Scientist: The target is a bacterial acetyltransferase: MRVWKMDIGEGAIISRSAKLDKTNPRGIHIGKYSVVAFGAAILTHDWVNDRNRDVRIGDNCFIGAHAIILPGVTIGDNCIVSAASVVARDIPAGSLVAGNPARVVESNVKTTHYGIRVRERIEPPESHYVESRNPAEPRQR

The starting design is an 85-residue minibinder: MRRVKELAANDPEFKEIGRQMGRELYGDDYDDDYDDDSLEYLFELAVHYRNNVDRASPEAHRLAAEMYEKFGVTVFDIIEAFLRR

In silico complex, binder last:
């Protein structure tokens, strides 16, 4: 995945449909084991002020489908950007953000590789206890 | 692993549940053209659902339940299958 010398960390997953701004590819910095999901856009040219501004995404982040990261934004480690969010401001590490413009919805979020949220307990769907079915009920066929 | 990959490629009912989940989670921003890249697409859906389970709609929960009841597949199975591909 080396077309424009983008700074893409080890283990990062960039969807083939993600739109990484080729106007300033050296301004794109994506941390280790972060995910940029389908249709997400990372923009590094500020058309209002006609200048390039770097976008920095930390480690273990999940940038949701069709999210838009505006020029000059820094996103800290362990952040989750909800689908279709428009991130216009820096996001502190460990944040879940949503909306247009994106706002911090939850703080002190922890993630593993690929921005997968860690919870003290896994909260299953209403009818499923995925973690609780370990020894008594096989989860596969 | 192989079962999730095989279902994603070959089982029309499993694929339809995935498409319905995409429409439920992404709404009008859903793009059906990406459901043909089914394992990567399912991985992204599964991570999205897991990361937002507290705010998921009742329909999203029903679709996750249907996937488990009909195929024995959880969101964690999907994530694991993609990472081991």
């Amino acid at each position: 995945m080396r077309v424009w010398k983008m700074d893409i960390g080890e283990g990062a997953i960039i969807s083939r449909s993600a739109k990484l701004d080729k106007t300033n590819p050296r301004g794109i910095h994506i941390g280790k084991y972060s995910v940029v999901a389908f249709g997400a856009a990372i923009l590094t040219h500020d058309w209002v002020n006609d200048r390039n501004r770097d976008v920095r995404i930390g480690d273990n982040c999940f940038i949701g489908a069709h999210a838009i990261i505006l020029p000059g934004v820094t996103i800290g480690d362990n952040c989750i950007v909800s689908a279709a969010s428009v991130v216009a401001r820096d996001i502190p590490a460990g944040s879940l953000v949503a909306g247009n413009p994106a706002r911090v919805v939850e703080s002190n979020v922890k993630t593993t590789h690929y921005g997968i949220r860690v919870r003290e307990r896994i909260e299953p769907p209403e009818s499923h206890y995925v973690e609780s079915r370990n020894p008594a009920e096989p989860r596969q066929r | 692993m192989r079962r999730v990959k095989e279902l994603a490629a070959n089982d029309p009912e499993f694929k339809e549940i995935g498409r319905q989940m995409g429409r439920e989670l992404y709404g009008d921003d859903y793009d059906d053209d990406y459901d043909d890249d089914s394992l990567e697409y399912l991985f992204e859906l599964a991570v999205h659902y897991r990361n937002n389970v507290d705010r998921a709609s009742p329909e999203a929960h029903r679709l996750a339940a249907e996937m488990y009841e009909k195929f024995g597949v959880t969101v964690f199975d999907i994530i694991e299958a993609f990472l081991r591909r």

Where do they meet?

Colleague: The binder's fourth helix lies across target loops bearing Ile13, Phe38, Phe62 and Tyr114, and reaches the strand from Gly115 to Arg117. All structures and binding outcomes here are computed, with none measured.

Scientist: What does Leu83→Ile do in the binder's sixth helix?

Colleague: Predicted binding is essentially unchanged, so the start remains the running best. Either isomer rests against target Tyr114, although the pose shifts and binder Tyr68 loses touch with target His128.

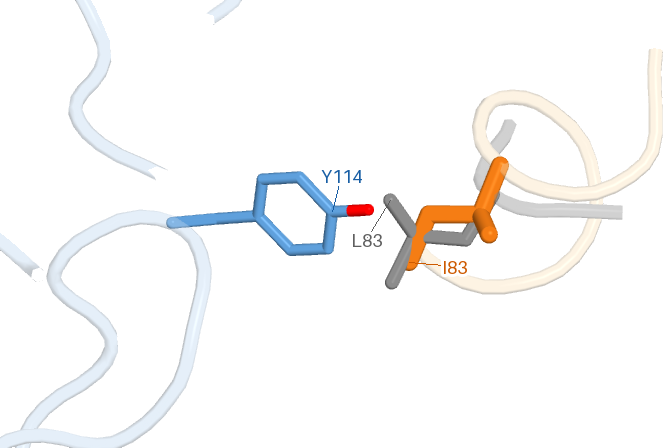
Leu83→Ile beside target Tyr114, with the old side chain gray, the new one orange and target residues blue. Only one of the repeated predictions is pictured each time, with dashes for its possible hydrogen bonds; the text goes by what most predictions agree on, which may be fewer bonds.

Scientist: And Phe43→Leu with Tyr68→Met?

Colleague: Predicted binding is greatly reduced, with no reliable placement of the binder. Phe43 in helix four contacts target Ile13 and Tyr114, while Tyr68 in helix five hydrogen-bonds to target Arg133. Losing either ring could be responsible.

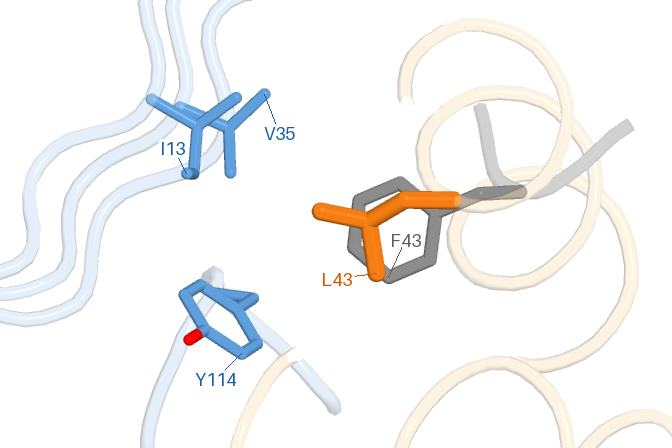
Phe43→Leu with target Ile13, Val35 and Tyr114.

Scientist: What about Tyr49→Asp and Phe82→Tyr?

Colleague: They are predicted to diminish binding sharply, leaving the pose uncertain. Tyr49 has no consistent target contact, but aspartate might destabilize its helix. Phe82 sits against target Ile13, a nonpolar partner that may not suit an added hydroxyl.

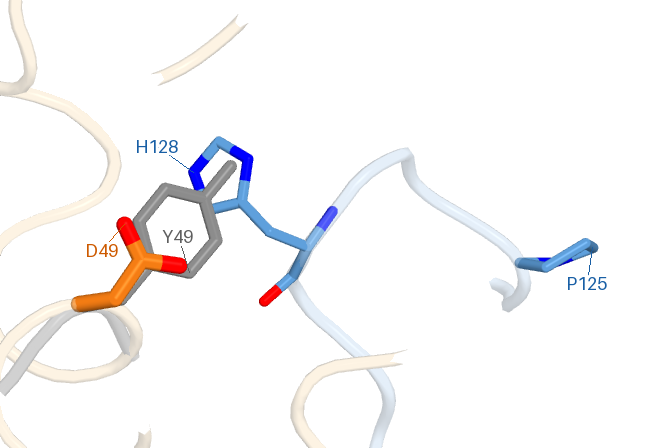
Tyr49→Asp with target Pro125 and His128.

Scientist: How does Tyr26→Val fare in helix two?

Colleague: It is predicted to boost binding and becomes the running best. Valine keeps tyrosine's contacts with target Ala65 and Ala83 and adds Phe38. The pose shifts, bringing binder Leu45 against target Phe38 and binder His48 against target Phe62 and Gly64. The smaller side chain probably lets helix four settle closer.

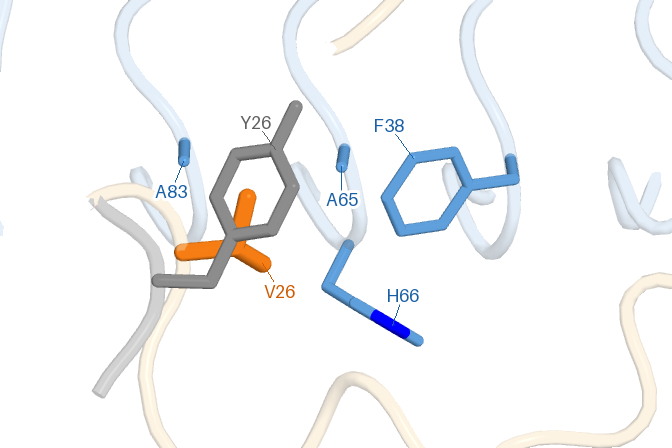
Tyr26→Val with target Phe38, Ala65, His66 and Ala83.

Scientist: Building on that, Asp35→Leu with Asn51→His?

Colleague: Predicted binding is reduced. Leucine gives up Asp35's salt bridge to target Arg16. Histidine keeps Asn51's hydrogen bonds to the target backbone at Gly115 and Arg117 and adds contact with Phe62, so the lost charge pair is the likelier, though unproven, cause.

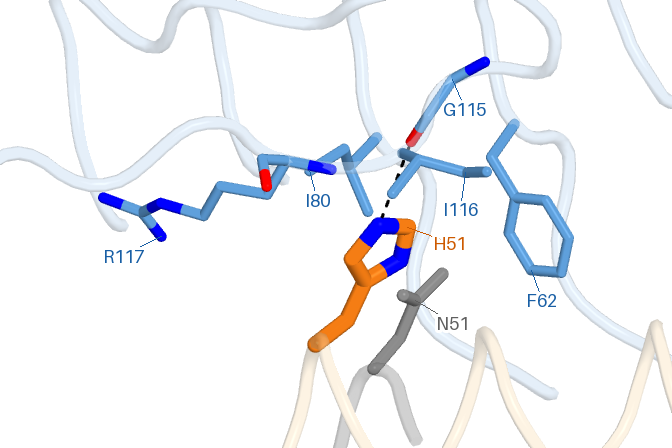
Asn51→His with target Phe62, Ile80, Gly115, Ile116 and Arg117.

Scientist: Arg50→Tyr together with Asn52→Leu?

Colleague: This mutant is predicted to diminish binding severely and has no dependable pose. Arg50 hydrogen-bonds to the backbone of target Arg117, and Asn52, in the following loop, grazes target Ser82 and Leu96. More hydrophobic side chains may fit poorly here.

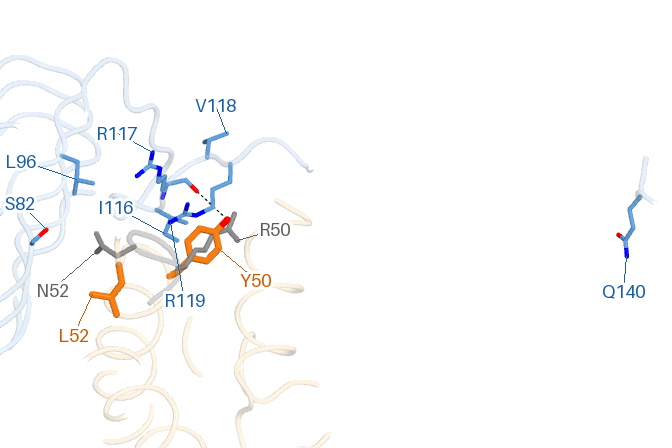
Arg50→Tyr and Asn52→Leu with target Ser82, Leu96, Ile116, Arg117 and Arg119.

Scientist: What happens with Phe43→Pro and Tyr68→Trp?

Colleague: Predicted binding is much reduced, and the docking is unresolved. Tyr68 has no stable target contact in the running best, which casts suspicion on proline. It removes the ring lying against target Ile13 and Tyr114 and tends to disrupt helices.

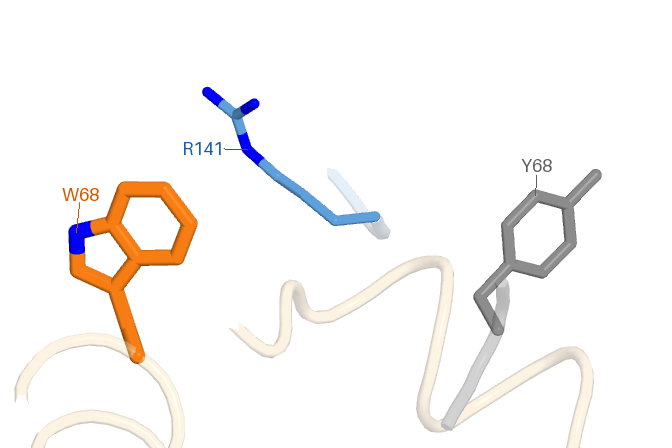
Tyr68→Trp near target Arg141, with the mutant laid onto the earlier design's pose.

Scientist: And Tyr30→Phe with Phe76→Tyr?

Colleague: Predicted binding is improved, making this the running best. Loop residue 30 goes from brushing target His66 to packing against Phe38, which suits a nonpolar ring. Residue 76 in helix six, previously without a steady partner, meets target Pro124. The shifted pose also brings binder Tyr68 against target Arg133. Either substitution could account for the gain.

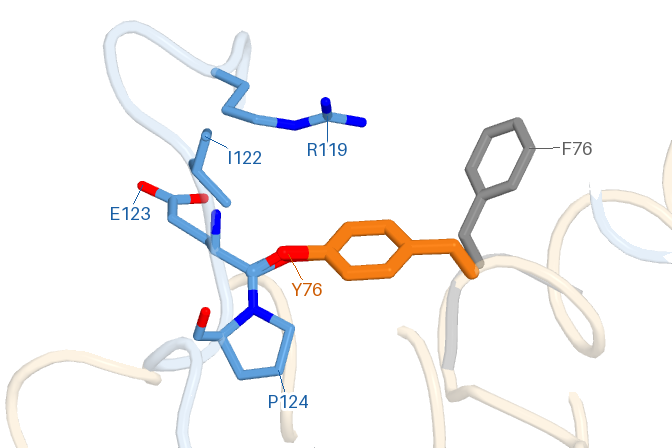
Phe76→Tyr with target Arg119, Ile122, Glu123 and Pro124, the old binder laid onto the new pose.

Scientist: How about Glu40→Asp and Tyr68→Phe?

Colleague: The pair is predicted to diminish binding. Glu40 in helix four touches target Ile13, which the shorter aspartate seems unable to reach. Residue 68 also loses its contact with target Arg133, so the blame cannot be divided.

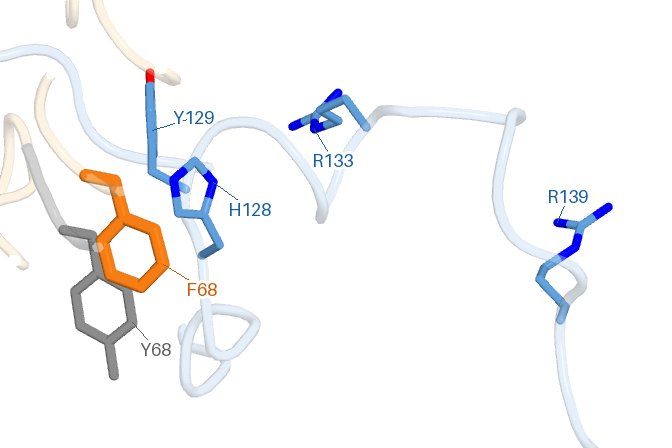
Tyr68→Phe with target His128, Tyr129, Arg133 and Arg139.

Scientist: Tyr34→Trp with Asn51→Ile?

Colleague: Predicted binding is drastically reduced, with no convincing pose. Isoleucine's side chain cannot hydrogen-bond to the target backbone at Gly115 and Arg117, where asparagine and histidine both make bonds. Tryptophan might also crowd target Phe38, which Tyr34 contacts from helix three.

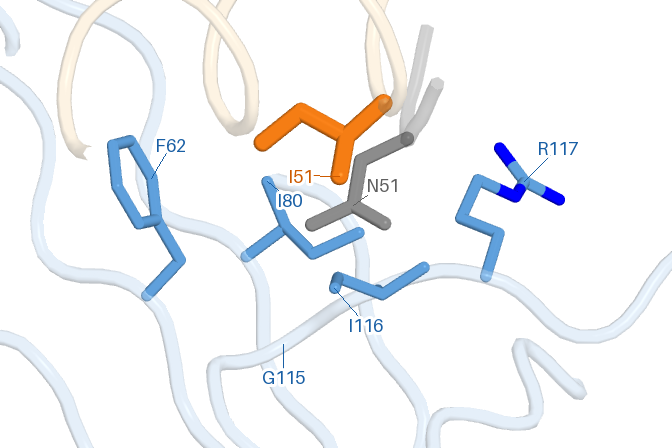
Asn51→Ile with target Phe62, Ile80, Gly115, Ile116 and Arg117.

Scientist: What comes of His48→Phe and Phe82→Ile?

Colleague: They are predicted to diminish binding greatly, and no clear pose emerges. His48 nestles against target Phe62, Gly64 and Ala65 and hydrogen-bonds to Ala65's backbone. Phenylalanine offers a ring without any polar atoms. Isoleucine also removes the aromatic contact with target Ile13, so either may matter.

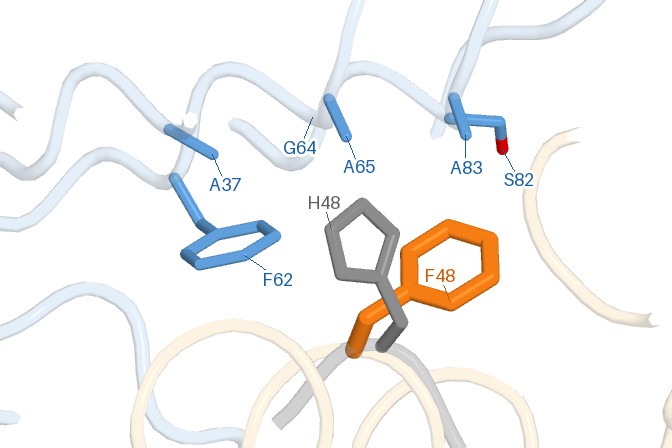
His48→Phe with target Ala37, Phe62, Gly64, Ala65, Ser82 and Ala83.

Scientist: And Arg50→Asn with Val53→Arg?

Colleague: This mutant is predicted to boost binding and takes over as the running best. Asparagine gives up contact with target Ile116 but keeps the bond to Arg117's backbone. It also removes a positive charge beside target Arg119, with which its own backbone now hydrogen-bonds. Residue 53 only skims the target before and after, so relieved repulsion is a plausible explanation, though not an isolated one. Binder Asp33 also gains a salt bridge to target Lys19.

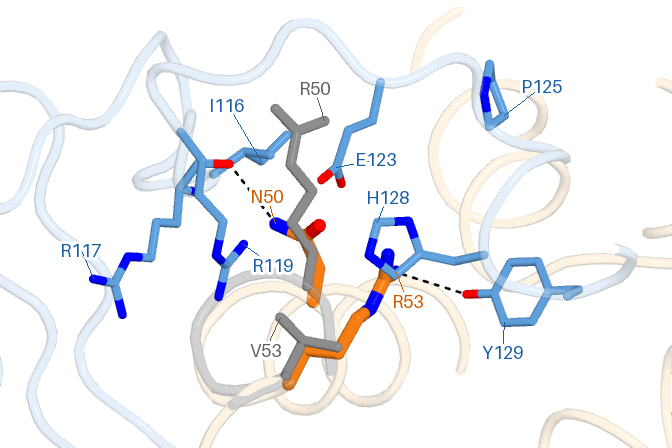
Arg50→Asn and Val53→Arg with target Ile116, Arg117, Arg119, Glu123 and Tyr129.

Scientist: What about His48→Glu and Glu80→Asp?

Colleague: Predicted binding is far reduced, and the placement is unreliable. Glu80 has no regular target partner, which points toward position 48. Glutamate puts a charge by target Phe62 and Ala65 and cannot donate a hydrogen bond as histidine can.

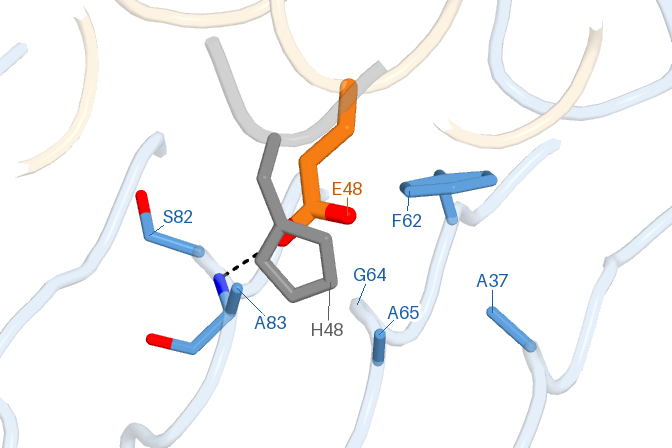
His48→Glu with target Ala37, Phe62, Gly64, Ala65, Ser82 and Ala83.

Scientist: Asp33→Phe alongside Asp54→Met?

Colleague: Predicted binding is reduced. Asp33 pairs with target Lys19 and hydrogen-bonds to His66, whereas phenylalanine merely grazes Ser17. Methionine forfeits Asp54's salt bridge to target Arg119. Binder Tyr34 and Tyr41 lose interactions too. These basic target patches seem to prefer polar partners.

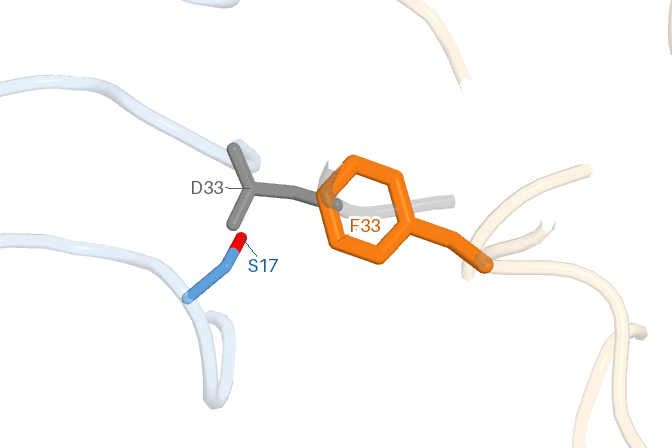
Asp33→Phe beside target Ser17, with the old binder laid onto the new pose.

Scientist: How do Leu25→His and Tyr41→Lys do?

Colleague: They are predicted to diminish binding substantially. Histidine makes fuller contact with target Ala83, but in the shifted pose neighboring Val26 loses target Ala65 and Ala83. Lysine still touches target Phe38, yet drops Tyr41's hydrogen bonds to Ser17. Added contact at one position evidently need not help the whole.

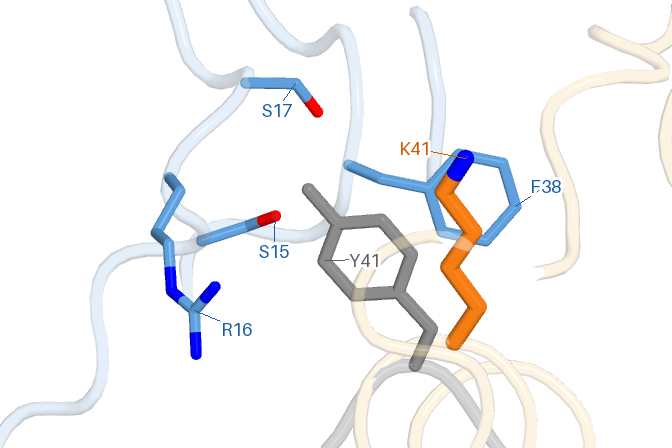
Tyr41→Lys with target Ser15, Arg16, Ser17 and Phe38.

Scientist: And Asp54→Glu alone?

Colleague: Predicted binding is about unchanged, so the running best stands. The longer acid forms salt bridges with target Arg117 as well as Arg119, but approaches the negative Glu106. Those effects may cancel.

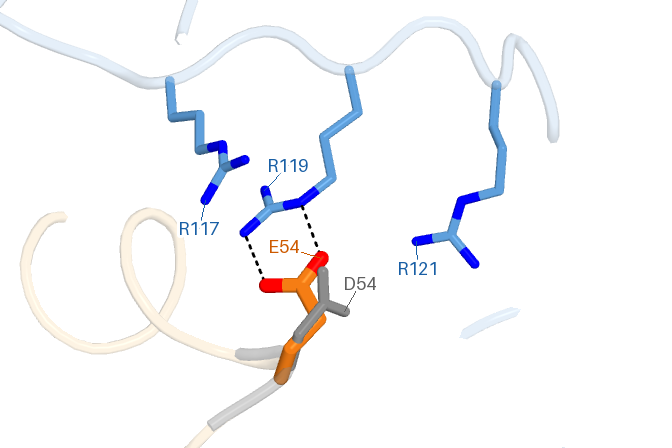
Asp54→Glu with target Arg117, Arg119 and Arg121.

Scientist: What of Glu40→Gln with Ala64→Val?

Colleague: Predicted binding is improved, and this becomes the running best. Glutamine retains the contact with target Ile13 without a charge, while valine in helix five has no lasting target contact. As the pose shifts, binder Leu25 takes over target Ala83 and Val26 gains target Phe38 and His66, but binder Phe30 loses Phe38 and Asp33 loses its salt bridge. The contacts don't clearly explain the gain.

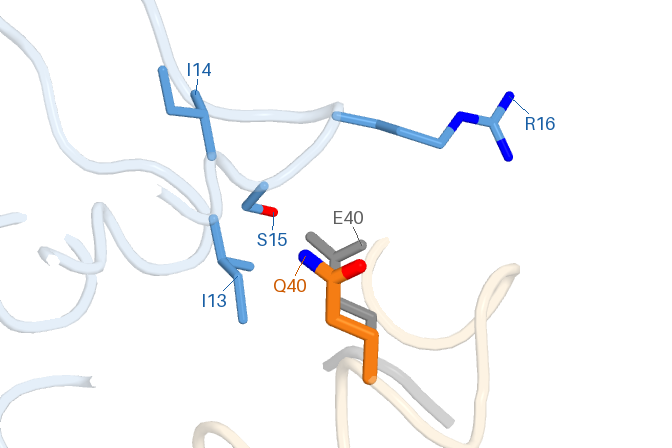
Glu40→Gln with target Ile13, Ile14, Ser15 and Arg16.

Scientist: And His48→Arg with Asn52→Leu?

Colleague: Predicted binding is steeply reduced, with no trustworthy pose. Arginine is probably too long for histidine's place against target Phe62, Gly64 and Ala65. Leucine also removes the hydrogen bond that Asn52 now makes to target Ser82.

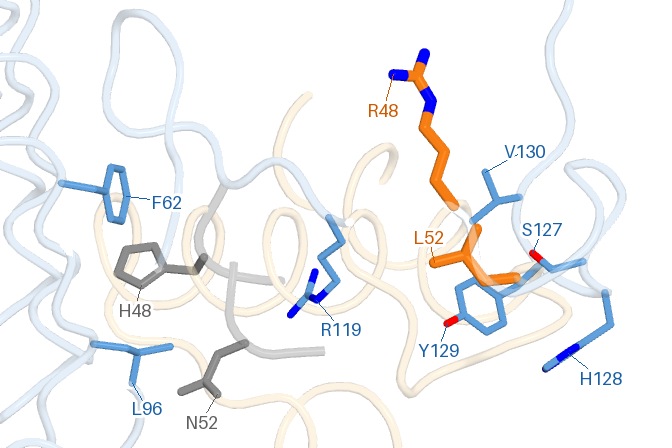
His48→Arg and Asn52→Leu with target Phe62, Leu96, Arg119 and Tyr129, the mutant laid onto the earlier design's pose.

Scientist: Which design is best overall?

Colleague: The one carrying Tyr26→Val, Tyr30→Phe, Glu40→Gln, Arg50→Asn, Val53→Arg, Ala64→Val and Phe76→Tyr. Its predicted binding is greatly improved over the start, and its modelled interface is confident.

Its sequence is: MRRVKELAANDPEFKEIGRQMGRELVGDDFDDDYDDDSLQYLFELAVHYNNNRDRASPEAHRLVAEMYEKFGVTVYDIIEAFLRR

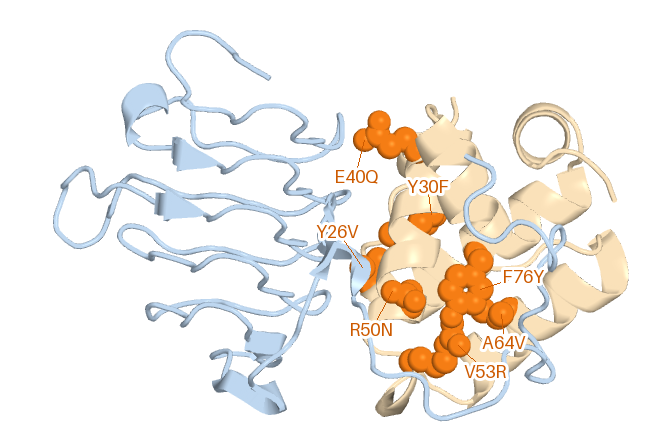
The final complex, with the target pale blue, the binder pale orange and side chains that differ from the start as orange spheres.

Scientist: So what does this target want from a binder?

Colleague: The predictions favor a compact, nonpolar residue at binder position 26, joining Tyr34, Tyr41, Glu44 and Leu45 around target Phe38. They favor aromatic rings at 43, against target Tyr114 and Ile116, and at 82, against Ile13. Position 40 appears to need enough length to reach Ile13, and 83 accepts leucine or isoleucine.

The polar anchors are binder His48, bonding to the backbone of target Ala65, Asn50 and Asn51, bonding along the target backbone from Gly115 to Arg119, and Asn52, bonding to target Ser82. Either acid serves at 54.

The predictions argue against replacing His48, putting proline in helix four, or swapping those asparagines or the acids facing target arginines and lysine for hydrophobic residues. Those warnings come from paired substitutions, so each position's role remains an inference.